Editing a nanobody against a nucleotidyl transferase domain

The surface this nanobody covers is formed by helices and neighbouring loops, with hydrophobic side chains lying among charged ones. It belongs to a polymerase nucleotidyl transferase domain-containing protein from Methylobacteriaceae.

Target sequence: MTTPASVAELVPATAEYPALKTLLEWIEAVYVLEDVLLFGSRAKGSADPDNDWDILVVLPDNADERLLDPLLGYETQRGSGVYADVLCSLKSEFLSDLTVANSRTRDIAGHAVCVFSR

Starting nanobody: QLQLVETGGGLVKPGGSLRLSCVVSGFPVSIPWMAWVRQAPGKELEWVSSILSIVDLIYYEDSVKGRFTISTDNAKNTLYLQMSSLKPEDTAVYYCARAKPDGITDVNYFDHWGQGTQVTVSS

A model of the two together, with the target as the first chain:
């Protein structure tokens, strides 16, 4: 398997989500990142208006490990106008986990859409 | 509108201390990377320190490490630079800025700037 230039090559691009505007601006202000993926019910098109947004931020492999702290994701979404679960992963860990049967990453990649890419 | 306003500059003797403040309007100081930058007379802009306060991720330029402390007060939406053991070479206009994550130590990646406050270290 050739290594993709970005994770965005593995998932479809999507239309803009106006509700995410502030959250995406804040994610871009906090993280040195490569891609932002939307997954879960919102990506599958099955969500009702009350569902949380499921977000995965893909970081370059040289990112400072403190950017992986779940507190950063929680605080970044708080007050952004949506309720979001903001997860992050290093690019190499994302790609490695795709090779693991039944991994969370493999499930995400099966339905995620790219909402931002550098 | 986004606004950054520095205060606290002045004249101080070598070995002295000074605290700079930067009051931020238009965004929460705790969300983005924030930075201090200085420009000595006749010199280029020099990055001093950067902070991502949520996870307490802090960087300093080597010549100020151990003497300067960057911090925030999120309730006041204010960024601080506590300077100690000041030297004549610390004389500069000090700016606060918001840094893009792609270049938190590179002034070319800073997208919003204050007007600056003068610090003069002289006997």
């Amino acid at each position: 398997m050739t290594t993709p230039a970005s994770v965005a090559e593995l998932v479809p691009a999507t239309a803009e989500y106006p509700a995410l505007k502030t959250l995406l601006e804040w994610i871009e202000a906090v993280y040195v990142l490569e891609d932002v993926l939307l997954f879960g019910s919102r990506a599958k098109g099955s969500a009702d208006p009350d569902n949380d947004w499921d977000i995965l931020v893909v970081l370059p492999d040289n990112a400072d490990e403190r950017l992986l702290d779940p507190l950063l994701g929680y605080e970044t979404q708080r007050g952004s106008g949506v309720y979001a679960d903001v997860l992050c992963s290093l690019k190499s860990e994302f790609l490695s986990d795709l090779t693991v049967a039944n991994s969370r990453t493999r499930d995400i990649a099966g339905h995620a859409v790219c909402v931002f890419s550098r | 509108q986004l606004q950054l306003v520095e205060t606290g500059g002045g004249l101080v003797k070598p070995g002295g201390s000074l605290r700079l403040s930067c009051v931020v309007s238009g965004f929460p100081v705790s969300i983005p990377w924030m930075a201090w930058v200085r420009q000595a007379p006749g010199k280029e802009l020099e990055w001093v320190s950067s902070i991502l306060s949520i996870v307490d991720l802090i960087y300093y330029e080597d010549s100020v490490k151990g003497r300067f402390t960057i911090s925030t007060d999120n309730a006041k939406n204010t960024l601080y630079l506590q300077m100690s053991s000041l030297k004549p070479e610390d004389t500069a206009v000090y700016y606060c800025a918001r840094a893009k994550p792609d270049g938190i130590t590179d002034v070319n990646y800073f997208d919003h700037w204050g007007q600056g406050t003068q610090v003069t270290v002289s006997s």

Every structure here, and every gain, loss or lack of change in binding, is computed rather than measured. Residues are numbered sequentially along each chain, without an antibody numbering scheme. Each candidate is made by editing the template, the best nanobody so far, and is compared with it.

At the start, all three binding loops reach the target. In CDR1, P28 and I31 rest against target W26, and W33 hydrogen bonds to the backbone of target V30. In CDR2, L52, I54 and V55 gather around target L72, while D56, L57 and Y59 face target D64 and R66. In CDR3, P101 lies along target A29 to V32, and D102 forms a salt bridge with target R118.

The first candidate carries D102N and Y109L, and predicted binding is essentially unchanged. Asparagine keeps the shape of aspartate without its charge, so the salt bridge to target R118 gives way to a glancing contact with target V32. Binder position 109 stays off the interface, and binder W33 gains packing against target V30. The salt bridge appears dispensable, and the template stays as it is.

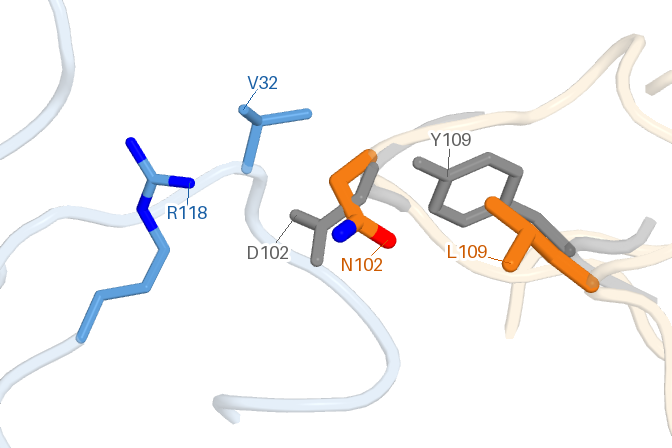
D102N and Y109L with target V32 and R118; in close-ups, old side chains are gray, new ones orange and target residues blue. Here and below, any dashes link polar atoms that lie close in one sampled model; the text follows the consensus of the predictions, so the two can differ.

With V55D and D102T, predicted affinity is much lower. Binder V55 had lain against target D69 and L72, and binder D102 had paired with target R118, but this candidate cannot be placed reliably. A carboxylate beside an acidic residue and a leucine is a plausible cause, although the two edits are not separated.

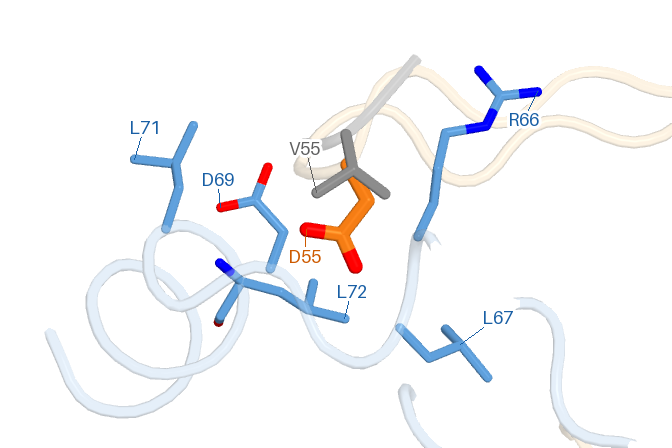
V55D laid onto the template's pose, with target R66, D69 and L72.

Next come L52W and L57I, and the candidate ranks lower. Leucine 52 had spanned target V30 and L72, whereas tryptophan meets target L67 and L72. Isoleucine 57 keeps the contact with target R66 but drops target D64. Binder I31 gains target V30 and T76, yet binder V55 loses target L72, which suggests that the bulky indole disturbs its neighbours in CDR2.

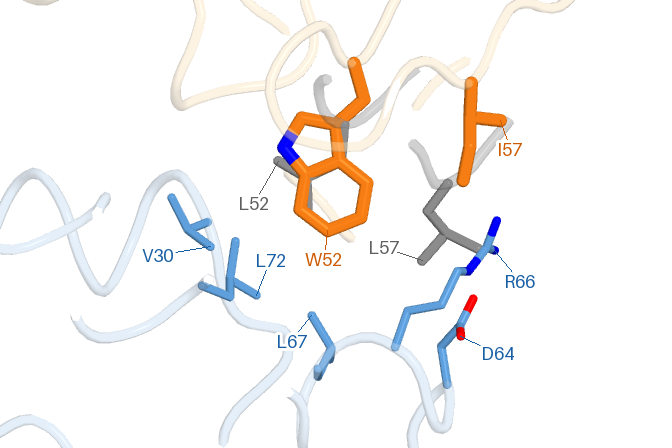
L52W and L57I with target V30, D64, R66, L67 and L72.

The combination of P32F, W33Y and I104P is predicted to be very harmful. No dependable binding arrangement emerges, so only the old contacts offer clues. Binder P32 had grazed target A29, binder I104 had made no lasting contact, and binder W33 had bonded to the backbone of target V30. Tyrosine may be unable to fill the tryptophan's place, but any of the three edits could be responsible.

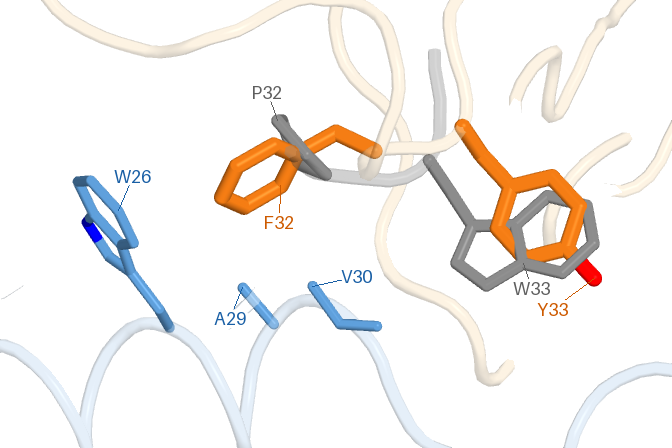
P32F and W33Y with target W26, A29 and V30.

When L57I is paired with K100R, predicted binding is improved, and this candidate becomes the template. Isoleucine 57 again lies against target R66 without reaching target D64, neither side chain at binder position 100 engages the target, and the salt bridge from binder D102 disappears. These contacts do not explain the gain. The result does point to L52W as the likelier liability in the earlier pairing with L57I.

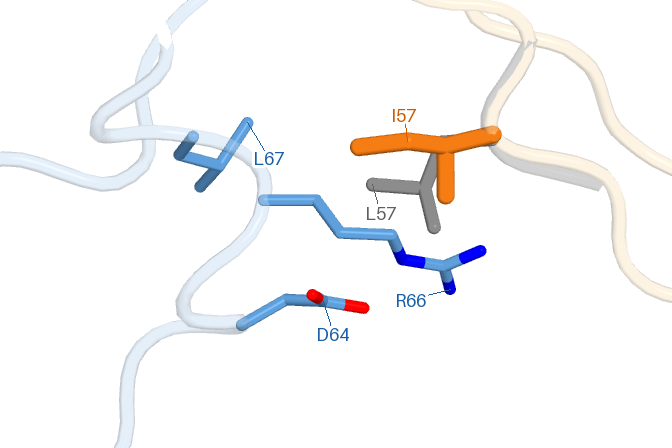
L57I with target D64, R66 and L67.

Adding D102E and V107P leaves predicted binding about the same. Aspartate 102 now only brushes target V32, and the longer glutamate restores the salt bridge to target R118. Binder Y59 gains a hydrogen bond to target R66, while binder position 107 remains out of contact. An exposed ion pair competes with water, which may be why restoring this one brings no evident benefit. Neither edit is kept.

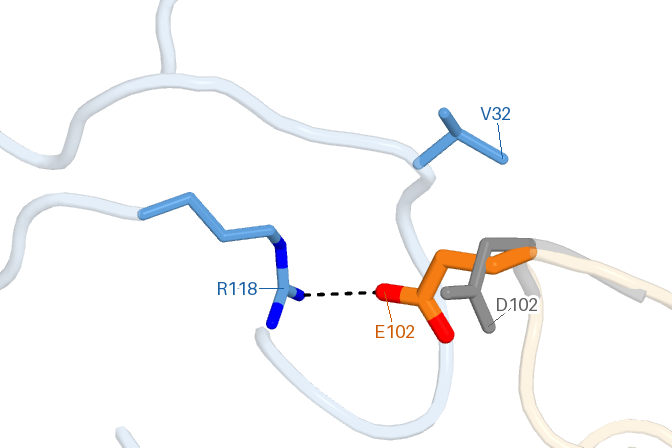
D102E with target V32 and R118.

A candidate with P28L, D56A and P101Y ranks far lower. Its position on the target is uncertain. In the template, binder P28 meets target W26, binder D56 skims target R66, and binder P101 fits along target A29 to V32. Removing two prolines may loosen both loops, and tyrosine may be too large for the site that P101 occupies.

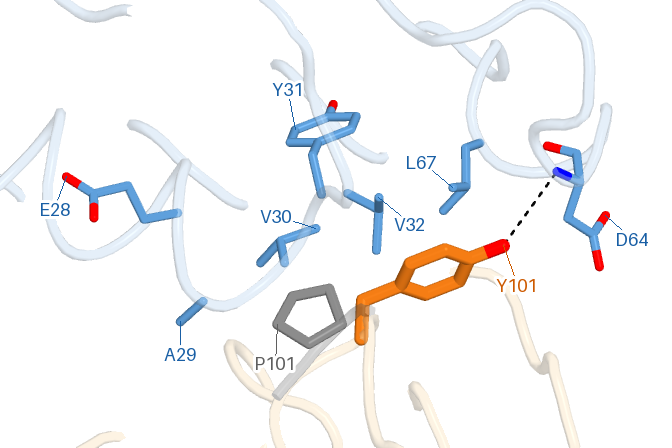
P101Y with target A29, V30, Y31 and V32.

The edits P32F, L52S and D56G give stronger predicted binding, and all three enter the template. Where proline had only grazed target A29, phenylalanine 32 covers target E25, W26 and A29. Serine 52 gives up the leucine's contacts with target V30 and L72, while binder I54 picks up target V30 and T76. Glycine 56 replaces a faint contact with a backbone hydrogen bond to target R66.

An aromatic ring against the helix and more room for CDR2 to settle could both contribute, though the credit cannot be divided. The gain comes even though binder W33 loses its hydrogen bond to target V30, and binder I54 and V55 leave target L71 and D69, respectively.

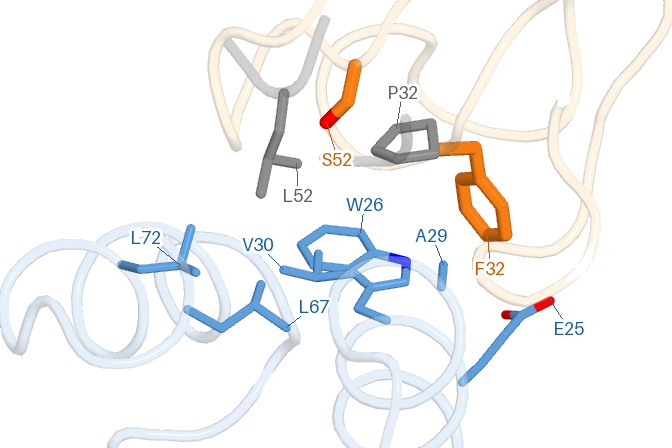
P32F and L52S with target E25, W26, A29, V30 and L72.

With I54W and the reversion G56D, predicted affinity is lower. Isoleucine 54 had nestled among target V30, L72, E75 and T76. Tryptophan instead lies against target R66, D69, L71 and L72 and bonds to the R66 backbone, while aspartate 56 loses the glycine's hydrogen bond. The nanobody shifts, taking its I31 off target W26 and its F32 off target E25. The large ring seems to find new contacts at the expense of the existing fit.

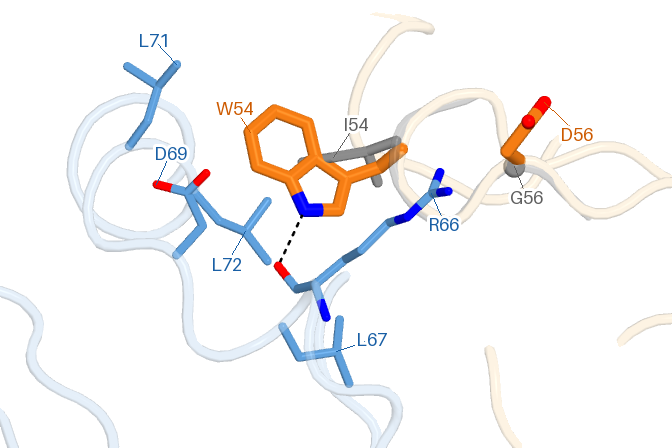
I54W and G56D with target R66, D69, L71 and L72, the old binder laid onto the new pose.

The next candidate combines the reversion R100K with I104P. It ranks higher and becomes the template. Neither position holds a stable contact before or after, and binder G56 loses its hydrogen bond to target R66, so the contacts offer no explanation. Proline restricts the backbone and might steady CDR3 in a useful shape, but its effect is not isolated from the return to lysine.

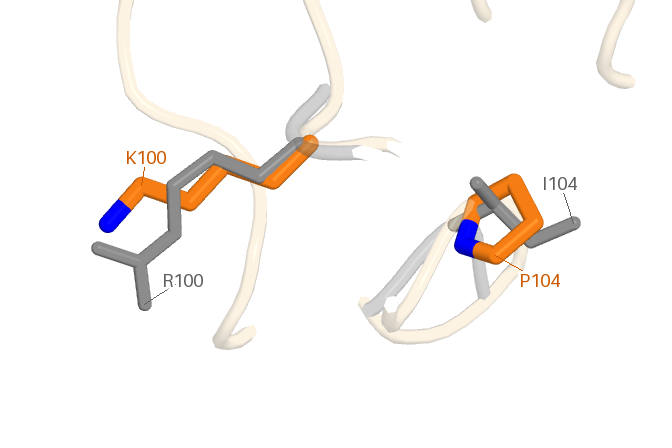
R100K and I104P, with no target residue near enough to be drawn.

Together, I31H and D102N are predicted to be harmless but no help, and the template stands. Isoleucine 31 had contacted target W26. Histidine keeps that contact, adds target V30 and T76, and hydrogen bonds to the backbone of target E75 and T76. Asparagine 102, like the aspartate, remains at the fringe. The new hydrogen bonds may only repay the cost of stripping water from the polar groups.

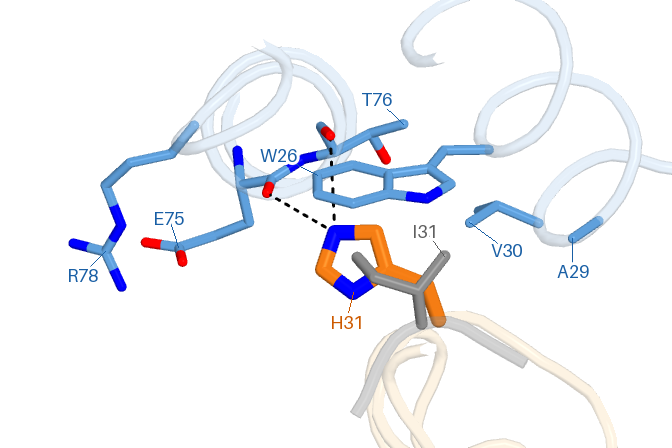
I31H with target W26, V30, E75 and T76.

After I54V, V55E and I57T, predicted binding is greatly reduced. The modelled complex is too uncertain to show new contacts. In the template, binder I54 fills the space among target V30, L72, E75 and T76, binder V55 covers target L67 and L72, and binder I57 leans on target R66. Shrinking two side chains and bringing a charge up to two leucines probably undermines this hydrophobic patch.

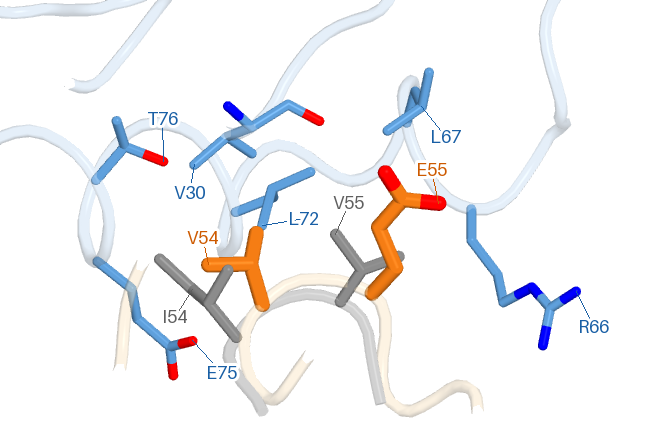
V55E and I54V laid onto the template's pose, with target V30, L67, L72, E75 and T76.

For I31L with P101I, predicted binding is much weaker. Leucine 31 retains target W26 and adds target V30 and T76. Proline 101 had rested on target A29 and Y31, whereas isoleucine meets target V30, Y31 and V32. Binder R98 gains a salt bridge to target E25, but binder I54 loses target T76 and binder V55 loses both target leucines. Edits in the other loops thus appear to cost CDR2 its packing.

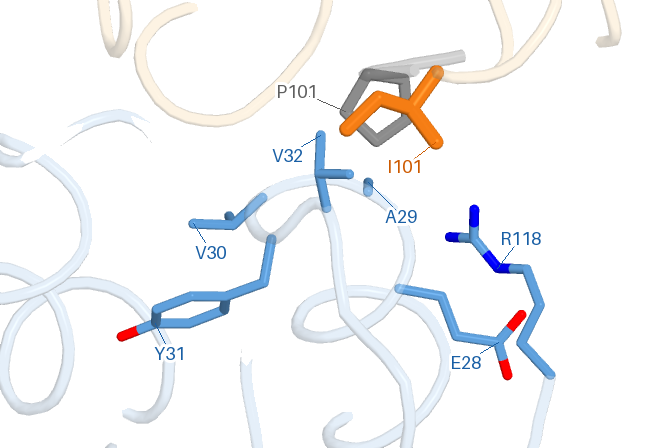
P101I with target A29, V30, Y31 and V32.

The candidate bearing I31P and I57L ranks far lower. Proline 31 leaves target W26 for target V30, E75 and T76, while leucine 57 keeps the contact with target R66. Binder F27 reaches target W26 and binder S30 bonds to target E75, but binder F32 loses target E25 and binder I54 loses target V30 and T76. CDR1 seems to intrude on surface that I54 filled better.

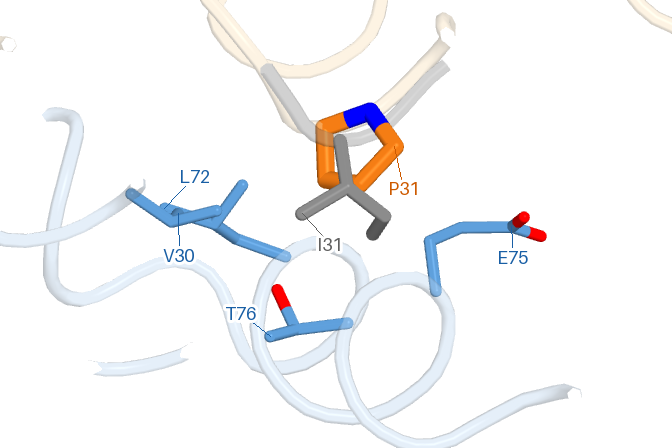
I31P with target V30, L72, E75 and T76, the old binder laid onto the new pose.

Introducing I31E and W33I is predicted to be very harmful. No trustworthy placement is found. Glutamate puts a charge where isoleucine had met the ring of target W26. Binder W33 only brushes target A29 in this template, but it may support the surrounding loops, which would also fit the earlier result with W33Y.

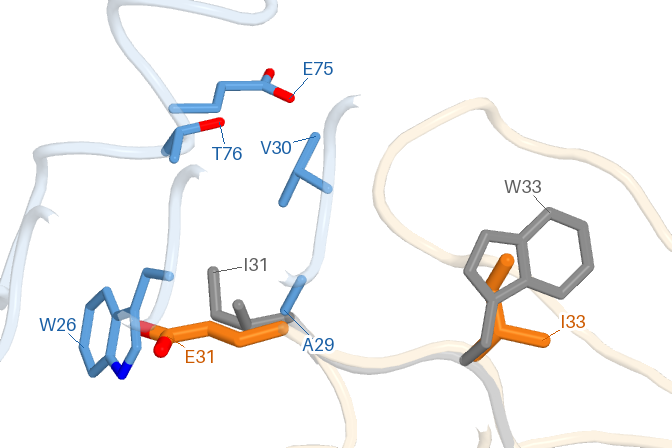
I31E and W33I laid onto the template's pose, with target W26, A29 and V30.

With V55W, I57Q and P101F, predicted affinity is much lower. Tryptophan 55 keeps target L72 but trades target L67 for R66, and glutamine 57 hydrogen bonds to that arginine where isoleucine had leaned on it. Phenylalanine 101 abandons target A29 and Y31 for target D64, R66 and L67. The nanobody moves, separating its I31, F32 and I54 from target W26, E25 and V30, respectively. The two large rings probably cannot fit the original arrangement.

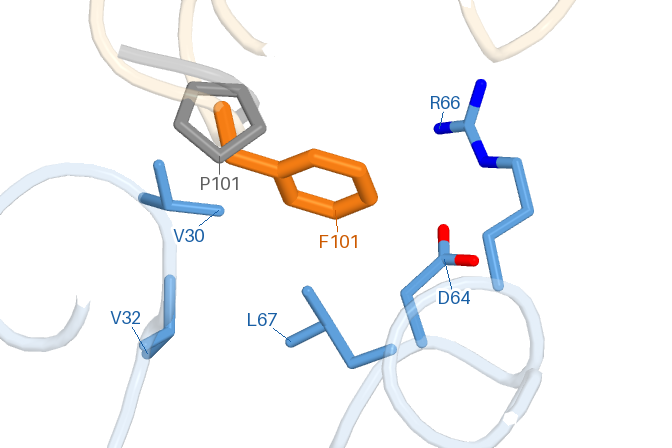
P101F with target V30, V32, D64, R66 and L67, the old binder laid onto the new pose.

The best design overall carries P32F, L52S, D56G, L57I and I104P, with position 100 back at its original lysine. It ranks far higher than the starting nanobody, and its interface is predicted with confidence.

Final nanobody: QLQLVETGGGLVKPGGSLRLSCVVSGFPVSIFWMAWVRQAPGKELEWVSSISSIVGIIYYEDSVKGRFTISTDNAKNTLYLQMSSLKPEDTAVYYCARAKPDGPTDVNYFDHWGQGTQVTVSS

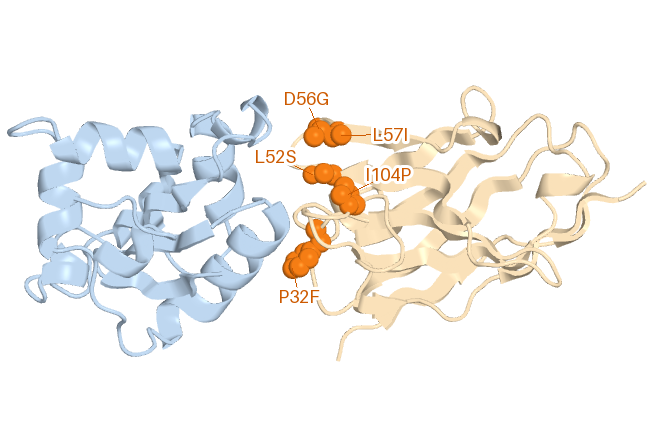
The final complex, with the target pale blue, the binder pale orange and side chains that differ from the start as orange spheres.

On this target, the predictions favor a closely fitted, mostly hydrophobic interface. In CDR1, that means P28 and I31 against target W26, with an aromatic F32 across target E25, W26 and A29. In CDR2, it means compact branched side chains: I54 among target V30, L72, E75 and T76, V55 on target L67 and L72, and I57 against target R66, accompanied by small residues at binder positions 52 and 56. In CDR3, P101 sits on target A29 and Y31, with P104 away from the interface.

The predictions disfavor candidates with bulky aromatics at binder positions 52, 54, 55 or 101, acidic residues at 31 or 55, or replacements for W33 or P101, although each of these was tried alongside other edits. They show little reward for extra hydrogen bonds or a salt bridge to target R118, and they favor preserving the packing around target W26, V30 and L72.